# Tuning an antibody against an Enterococcus DUF1398 protein

The target is a DUF1398 family protein from Enterococcus, or possibly one domain of it: MSLNYKAIEQVVNEETDTGGFPQLIRAFKALNVNKYEYFVAEGLYRYHDAHSFVDMKMNGVPKIVEKETSFNGITEAVKQAQAGVINFEQFCELAGKSGISYWVSDLETMTIAYCDLFGTIILTEPIPEAENN

The starting binder is an antibody Fv, with heavy and light variable domains: VH: EVQLQESGPSLVKPSQTLSLTCSVTGDSDSDYAWSWIRKFPGNKLEYMGYINYNGRTYYHPSLKSRISITRDTSKNQHYLQLSSVTTEDTATYYCANIIDGYWGEGTLVTVSA VL: DIVLTQSPATLSVTPGDSVSLSCRASQSVGGLLHWYQQKSHESPRLLIKYADESMSGIPSRFSGSGSGTDFTLSINSVETEDFGMYFCQQSYQLPYTFGGGTKLEIK

The two are predicted to dock like this:
């Protein structure tokens, strides 16, 4: 089965703020998405099922990726994004400044891995589970 | 390069509202969250709160009942209001992008009868 | 709130001395600890970000180290332009907090 580009796009476009993240994950799984990536230099999302992928630009904005990595830089950027201090475009910029080329949201393991230009994992975080509300 | 400048009255009477303006000029990197920080006599620094580019705010819990941070994106300005001031609010007030470490020059506000 | 305790409160030195300034956090802040300098009549200047990453244009005599709860700012061969206040600041959690400062004065 192939991924449904329109259905994935609709799920992302209908998603509310960060408070809707668990619903987003459930919707992706219902569409057979088992992981997705964001490529910082390209400003591009890639959604995977077991055998194929689709690319989407959506709200992606290309950002410069530095060669030198900063574990603390990406760690702080993640914390700031989770706290609502920065938005997605600002997060992507800080991730690039921290040497992050892409990240992988693995929906089977429920983890996010932030990787440098060489594919080295710099930081792994759990995908946050929503509290009730 | 980003430049920040605080402005407003240097003397405020107790029980009044302290109102300050932060004017931002320079690079568009100013789209990040903008913070207000104050430095008391004796060199104690207190993070007061922020407003981000989409209008979401954070306020220090001790100030939450008295503080308001707002912005006018068309003027590239951010505003601090602190109501019901006392002499304990006497401080130098800074606006800042604390993420990138850009601070304004600061403005001393004295609360005195 | 995460409390940052700086020591010593005041440090009097002769130009050319090497010094270390301490910042201790009440709980781990990982590497999310930053150092500022504030000279008289100036705004704070970020020296070191993420415990040990010097900002562009900062003299090489400044360096930082530490992680978790114990952090150090080192100044090798202090110059007369270095006197002023030094603050640590954590960005691990809101509210962000600052240490009480160390005053570096030239003897």
């Amino acid at each position: 089965m192939s991924l449904n580009y329109k259905a994935i796009e609709q799920v992302v476009n209908e998603e509310t703020d960060t408070g809707g993240f668990p619903q987003l994950i459930r919707a992706f799984k219902a569409l057979n998405v088992n992981k997705y990536e964001y490529f910082v230099a390209e400003g591009l999302y890639r959604y995977h099922d077991a055998h194929s992928f689709v690319d989407m630009k959506m709200n992606g904005v290309p950002k410069i990726v530095e060669k030198e990595t900063s574990f603390n830089g990406i760690t702080e950027a993640v914390k700031q994004a989770q706290a609502g201090v920065i938005n997605f475009e600002q997060f992507c910029e800080l991730a690039g400044k921290s040497g992050i080329s892409y990240w992988v949201s693995d929906l089977e393991t429920m983890t996010i891995a932030y990787c440098d230009l060489f594919g080295t994992i710099i930081l792994t975080e759990p995908i946050p589970e929503a509290e009730n509300n | 390069e980003v430049q920040l400048q605080e402005s407003g009255p240097s003397l405020v009477k107790p029980s009044q509202t302290l109102s300050l303006t932060c004017s931002v000029t320079g690079d568009s990197d100013s789209d990040y969250a903008w913070s207000w920080i104050r430095k008391f006599p004796g060199n104690k620094l207190e993070y007061m709160g922020y407003i981000n580019y989409n209008g979401r705010t954070y306020y220090h819990p001790s100030l939450k009942s008295r503080i308001s941070i707002t912005r006018d994106t068309s003027k590239n300005q951010h505003y601090l209001q602190l109501s019901s001031v006392t002499t304990e609010d006497t401080a130098t007030y800074y606006c800042a992008n604390i993420i990138d470490g850009y601070w304004g020059e600061g403005t001393l506000v004295t609360v005195s009868a | 709130d995460i409390v940052l305790t700086q020591s010593p409160a005041t440090l009097s030195v002769t130009p050319g001395d090497s010094v270390s300034l301490s910042c201790r956090a009440s709980q781990s802040v990982g590497g999310l600890l930053h150092w500022y300098q504030q000279k008289s009549h100036e705004s704070p200047r970020l020296l070191i970000k993420y415990a040990d990453e010097s900002m562009s244009g900062i003299p090489s005599r400044f360096s930082g180290s530490g992680s978790g709860t114990d952090f150090t700012l080192s100044i090798n061969s202090v110059e007369t332009e270095d006197f002023g206040m030094y603050f640590c600041q954590q960005s691990y959690q809101l509210p962000y907090t600052f240490g009480g400062g160390t005053k570096l004065e030239i003897k």

Residues are numbered sequentially along each chain, not by an antibody convention. Nothing here has been measured; every structure and outcome is a computed prediction.

The site has a mostly polar helical stretch, including target Asn72, Glu76, Lys79 and Gln80, which largely faces the light chain. A loop follows, from target Gly84 through the hydrophobic Val85 and Ile86 to Asn87. The heavy chain covers this loop and nearby target Gln90.

Each candidate is compared with the parent sequence, meaning the best design so far.

## Along the target helix

Do light Tyr50→His and light Tyr96→Arg make a better or a worse binder? A far worse one, by prediction. In the parent, light Tyr50 lies against target Asn72, Gly73 and Glu76 and hydrogen-bonds to that glutamate, while light Tyr96 grazes target Gln80 and Val85. The candidate cannot be placed reliably on the target. A charged arginine near the valine may be costly, but the mutations cannot be judged separately.

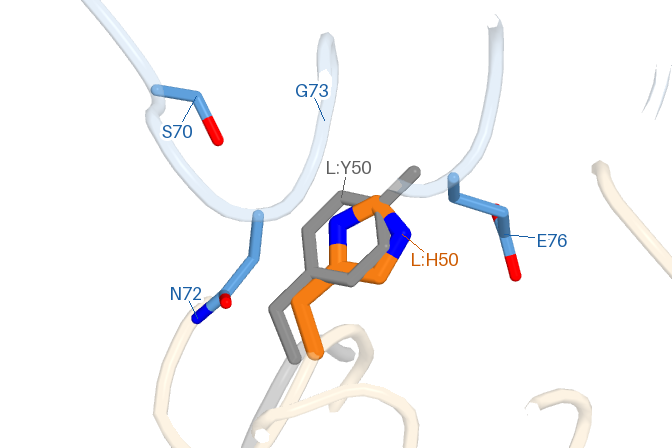
Light Tyr50→His overlaid on the parent's pose, with the old side chain gray, the new one orange, and target Ser70, Asn72, Gly73 and Glu76 blue. These views use one predicted model apiece and draw its polar contacts as dashes; a bond that most other predictions lack is treated as absent in the text.

Should heavy Ile99→Val and light Gly31→Leu go into affinity maturation? No; they are predicted to undermine binding severely. Heavy Ile99, in CDR-H3, rests on target Gln80 and Leu94, and light Gly31 just reaches target Asn72. No dependable pose emerges afterward. Valine could leave a gap, leucine could crowd the helix, or both.

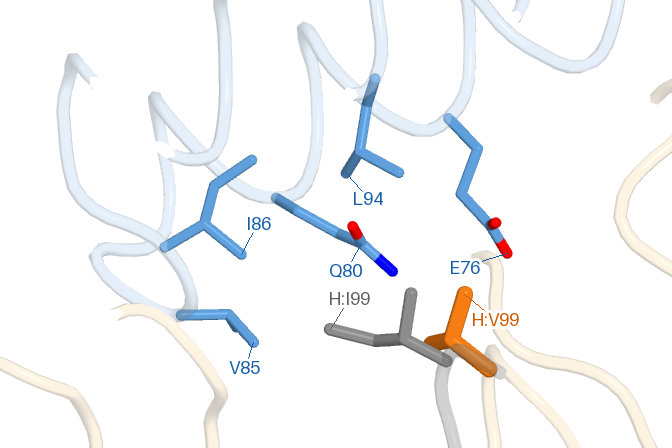
Heavy Ile99→Val overlaid on the parent's pose, near target Gln80, Val85 and Leu94.

Is pairing light Tyr92→Trp with light Tyr96→Leu enhancing, neutral or detrimental? Strongly detrimental to predicted affinity. Both sit in CDR-L3, where Tyr92 leans on target Lys79 and Tyr96 makes only glancing contact. The new arrangement is uncertain. Tryptophan may be too bulky beside the lysine, though the leucine could also contribute.

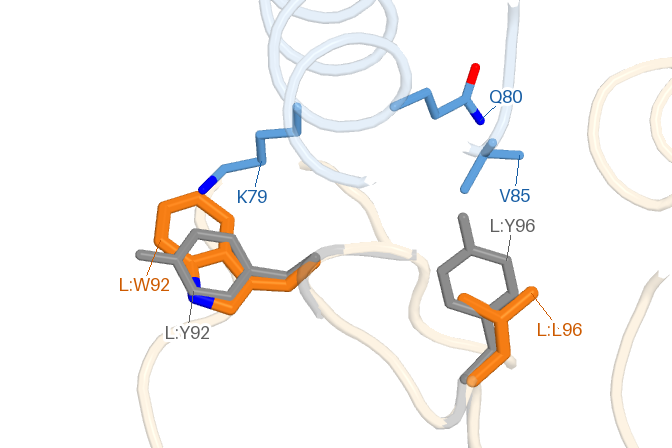
Light Tyr92→Trp and Tyr96→Leu overlaid on the parent's pose, with target Lys79, Gln80 and Val85.

## CDR-H1 and its neighbors

Does heavy Tyr32→Ala do anything to predicted binding? Not really, and the parent sequence stays. The tyrosine packs against target Gln90 and hydrogen-bonds to target Glu93. Alanine only brushes that glutamine, and the backbone hydrogen bond from heavy Asp31 to it also disappears. These contacts apparently add little in this parent.

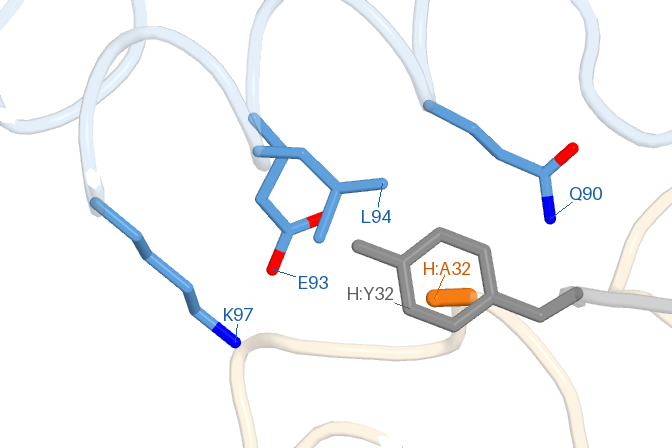
Heavy Tyr32→Ala beside target Gln90, Glu93, Leu94 and Lys97.

Suppose heavy Asp29→Ile and heavy Ile99→Leu are introduced: is binding predicted to drop? Yes, it is. Heavy Asp29 has no lasting target contact, whereas heavy Ile99 meets target Gln80 and Leu94, and the candidate finds no convincing pose. Both candidates that replace this isoleucine fare poorly, suggesting that its shape matters, but each carries a second mutation.

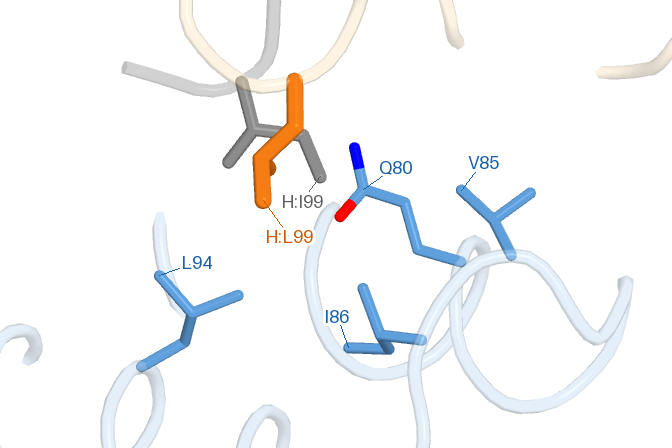
Heavy Ile99→Leu among target Gln80, Val85, Ile86 and Leu94.

Is the binder better or worse with heavy Asp29→Ala and heavy Arg56→Asn? Neither; it is predicted to stay comparable, and the pair is not kept. Neither original residue holds steadily onto the target. The alanine skims target Glu93, the asparagine stays uninvolved, and heavy Tyr32 gains packing against target Leu94. Both mutated positions seem peripheral.

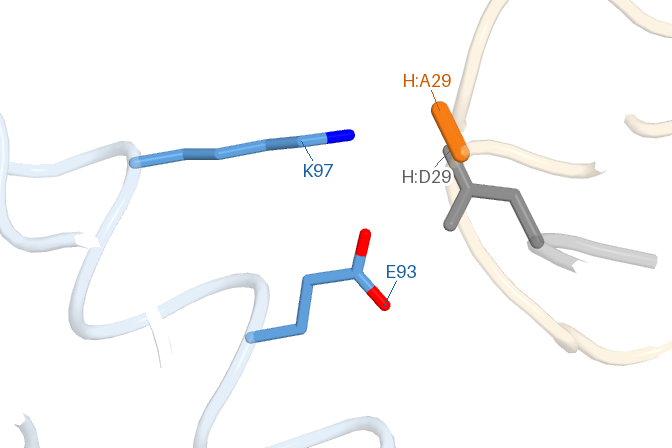
Heavy Asp29→Ala near target Glu93 and Lys97, with the parent overlaid on the candidate's pose.

## Around the target's Val85 loop

Do heavy Ala33→Asp and heavy Arg56→Lys belong in a maturation round? No; modelled binding falls sharply. Heavy Ala33 sits against target Val85, while heavy Arg56 has no regular partner, and the candidate has no trustworthy placement. Pressing a carboxylate against a hydrophobic side chain costs it favorable interactions with water. That makes the aspartate the likelier cause, although it is not tested alone.

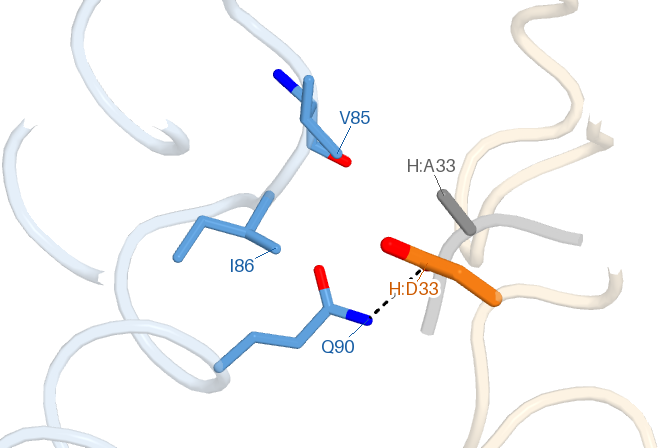
Heavy Ala33→Asp facing target Val85, Ile86 and Gln90.

How should heavy Tyr53→Lys be classed: enhancing, neutral or detrimental? Detrimental, with a large predicted loss. This CDR-H2 tyrosine lies against target Asn87, and replacing it is enough to leave the complex without a reliable pose. A broad ring probably gives the target loop a surface that a flexible, charged lysine cannot.

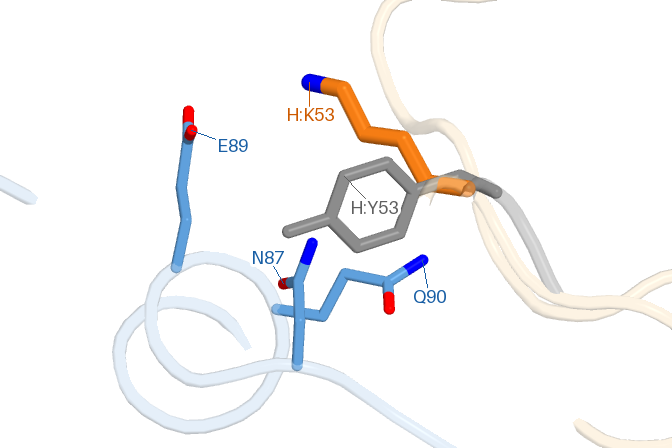
Heavy Tyr53→Lys beside target Asn87, Glu89 and Gln90.

Does light Tyr96→Thr change computed binding at all? Not appreciably, so tyrosine stays. Its faint contacts with target Gln80 and Val85 vanish with threonine, while heavy Tyr53 picks up packing against target Ile86. The ring seems dispensable in this parent, so its removal alone is unlikely to explain the earlier losses involving light position 96.

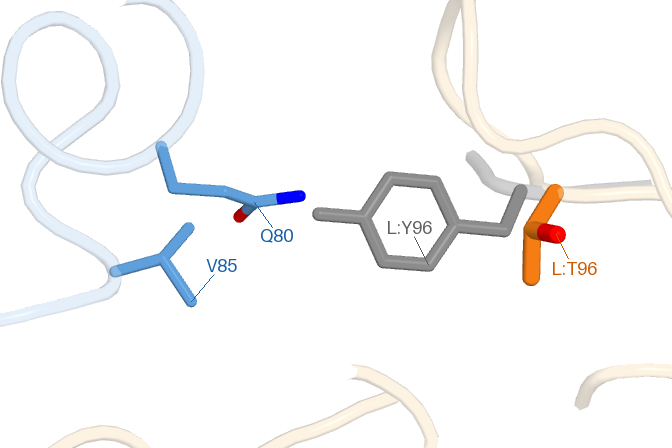
Light Tyr96→Thr near target Gln80 and Val85.

If heavy Asp31→Tyr and heavy Asn52→His go in, is binding expected to drop? Yes, steeply. The parent's heavy Asp31 backbone hydrogen-bonds to target Gln90, and heavy Asn52 bonds to the backbone of target Gly84. The candidate's pose is unresolved. Larger rings may disturb these close polar contacts, but either mutation could be responsible.

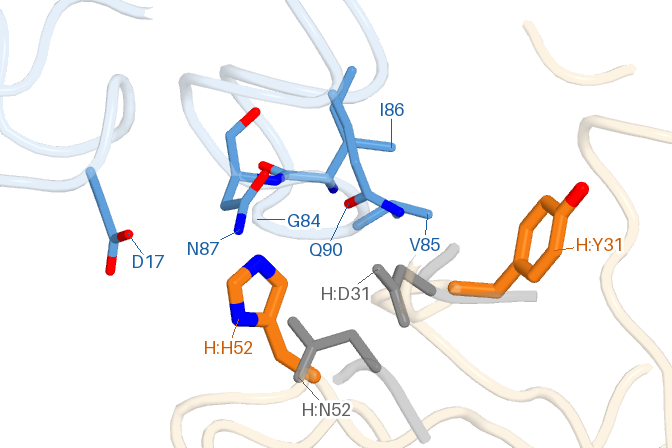
Heavy Asn52→His and Asp31→Tyr around target Gly84, Val85, Asn87 and Gln90.

## The light chain's footprint

Would light Tyr50→Leu give a better or a worse binder? A better one, by prediction, and it becomes the parent sequence. Leucine keeps this CDR-L2 position against target Asn72 and Glu76, giving up the hydrogen bond to the glutamate and the contact with target Gly73.

Elsewhere, light Leu32 trades target Asn72 for Thr75, and both light Tyr96 and the backbone of light Ser91 gain hydrogen bonds to target Gln80. A compact hydrophobic residue may let the light chain settle more comfortably on the helix, which the more polar histidine tried earlier might not allow.

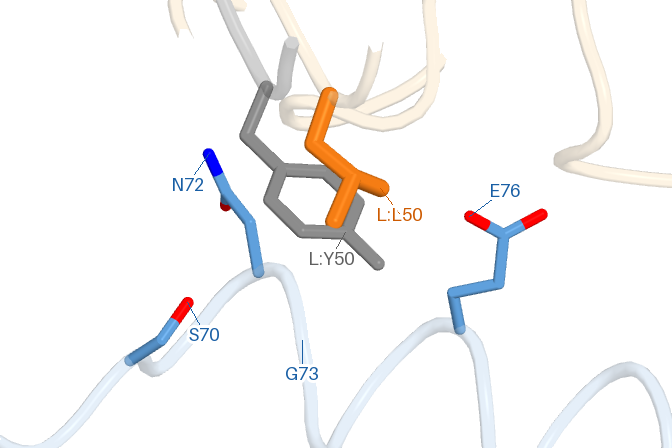
Light Tyr50→Leu beside target Ser70, Asn72, Gly73 and Glu76.

Should light Leu32→Arg be taken into maturation? No; it is predicted to weaken binding greatly. In the new parent, this CDR-L1 leucine nestles against target Thr75, Glu76 and Lys79. With arginine, no credible pose remains. Although the glutamate might look like a salt-bridge partner, arginine probably struggles with the limited room and the lysine's like charge.

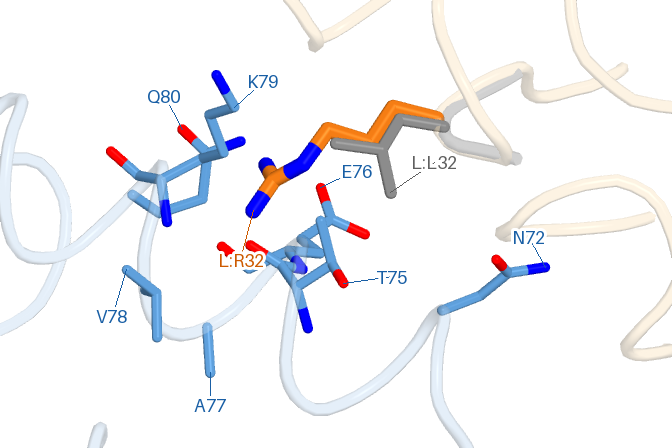
Light Leu32→Arg overlaid on the parent's pose, against target Thr75, Glu76, Lys79 and their neighbors.

Is light Leu94→Phe enhancing, neutral or detrimental for modelled affinity? Highly detrimental. Leucine makes slight contact with target Ala83, while phenylalanine finds no consistent partner. Heavy Asn52 and Tyr53 gain packing against target Gly84, as does heavy Ile98 against target Val85. However, light Ser91 and Tyr96 lose their hydrogen bonds to target Gln80. The ring may shift the antibody at a cost that the extra packing cannot repay.

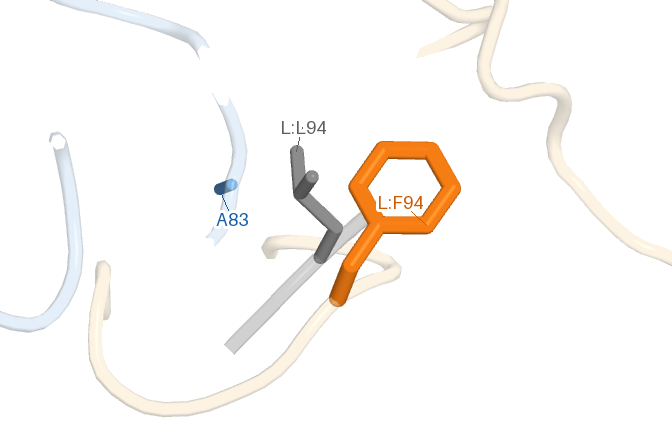
Light Leu94→Phe near target Ala83.

## Beside target Asn87 and Lys79

Do heavy Asp31→Gly and light Tyr92→Phe do anything to predicted binding? Yes, they strengthen it, and both are carried forward. Where the heavy Asp31 backbone bonds to target Gln90, glycine instead forms a backbone-to-backbone hydrogen bond with target Asn87. Heavy Tyr32 gains a hydrogen bond to target Gln90, and heavy Tyr53 to the backbone of target Ile86.

Light Phe92 rests on target Lys79 as tyrosine does, suggesting that the hydroxyl is unnecessary. Glycine's flexibility may help CDR-H1 approach the target loop, but the credit belongs to the pair.

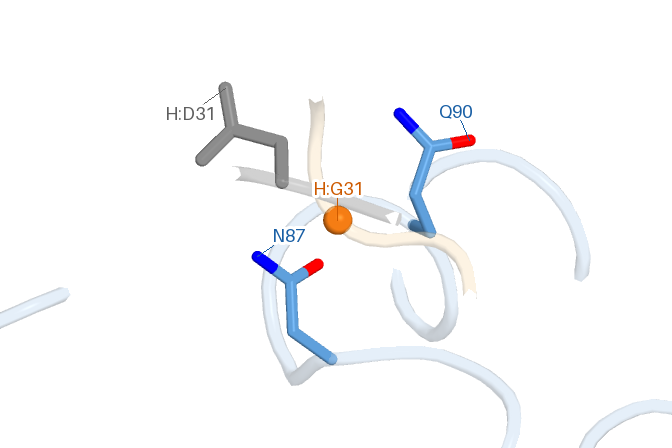
Heavy Asp31→Gly beside target Asn87 and Gln90.

## The whole interface

The best design combines light Tyr50→Leu, heavy Asp31→Gly and light Tyr92→Phe. It is predicted to be far better than the start, with moderate confidence in the modelled interface.

Its sequence is: VH: EVQLQESGPSLVKPSQTLSLTCSVTGDSDSGYAWSWIRKFPGNKLEYMGYINYNGRTYYHPSLKSRISITRDTSKNQHYLQLSSVTTEDTATYYCANIIDGYWGEGTLVTVSA VL: DIVLTQSPATLSVTPGDSVSLSCRASQSVGGLLHWYQQKSHESPRLLIKLADESMSGIPSRFSGSGSGTDFTLSINSVETEDFGMYFCQQSFQLPYTFGGGTKLEIK

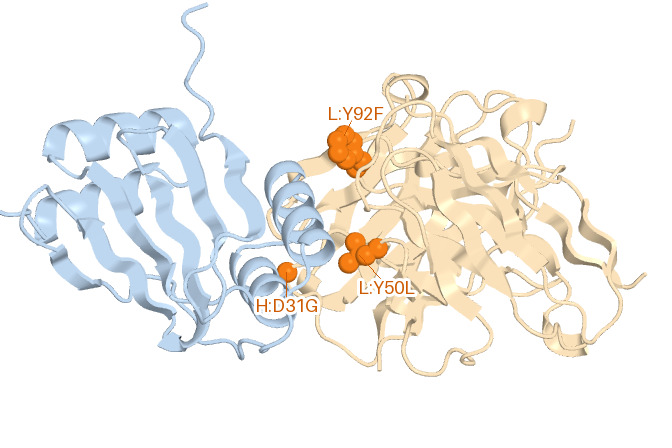
The final complex, with the target pale blue, the binder pale orange and the side chains that differ from the start as orange spheres.

Along the target helix, the predictions favor medium-sized hydrophobic side chains: leucines at light 32 and 50, and phenylalanine at light 92, the last tested only with heavy Gly31. Polar contacts surround them, linking light Glu53 to target Ser70, light Ser91 to target Glu76 and Gln80, and light Tyr96 to target Gln80.

At the target loop, they favor small residues that allow backbone pairing, with heavy Gly31 meeting target Asn87 and heavy Ala33 meeting target Val85. Heavy Tyr50, Asn52 and Tyr53 also hydrogen-bond to the target backbone, while heavy Ile99 fits against target Gln80 and Val85. Heavy 29, 32 and 56 appear more forgiving, at least in the starting design.

The clearest things to avoid are arginine at light 32, lysine in place of the ring at heavy 53, and phenylalanine at light 94. Paired mutations also cast suspicion on charge near target Val85 and on reshaping heavy Ile99. Overall, the predictions favor snug, uncharged packing that keeps the target's loop backbone and Gln80 within hydrogen-bonding reach.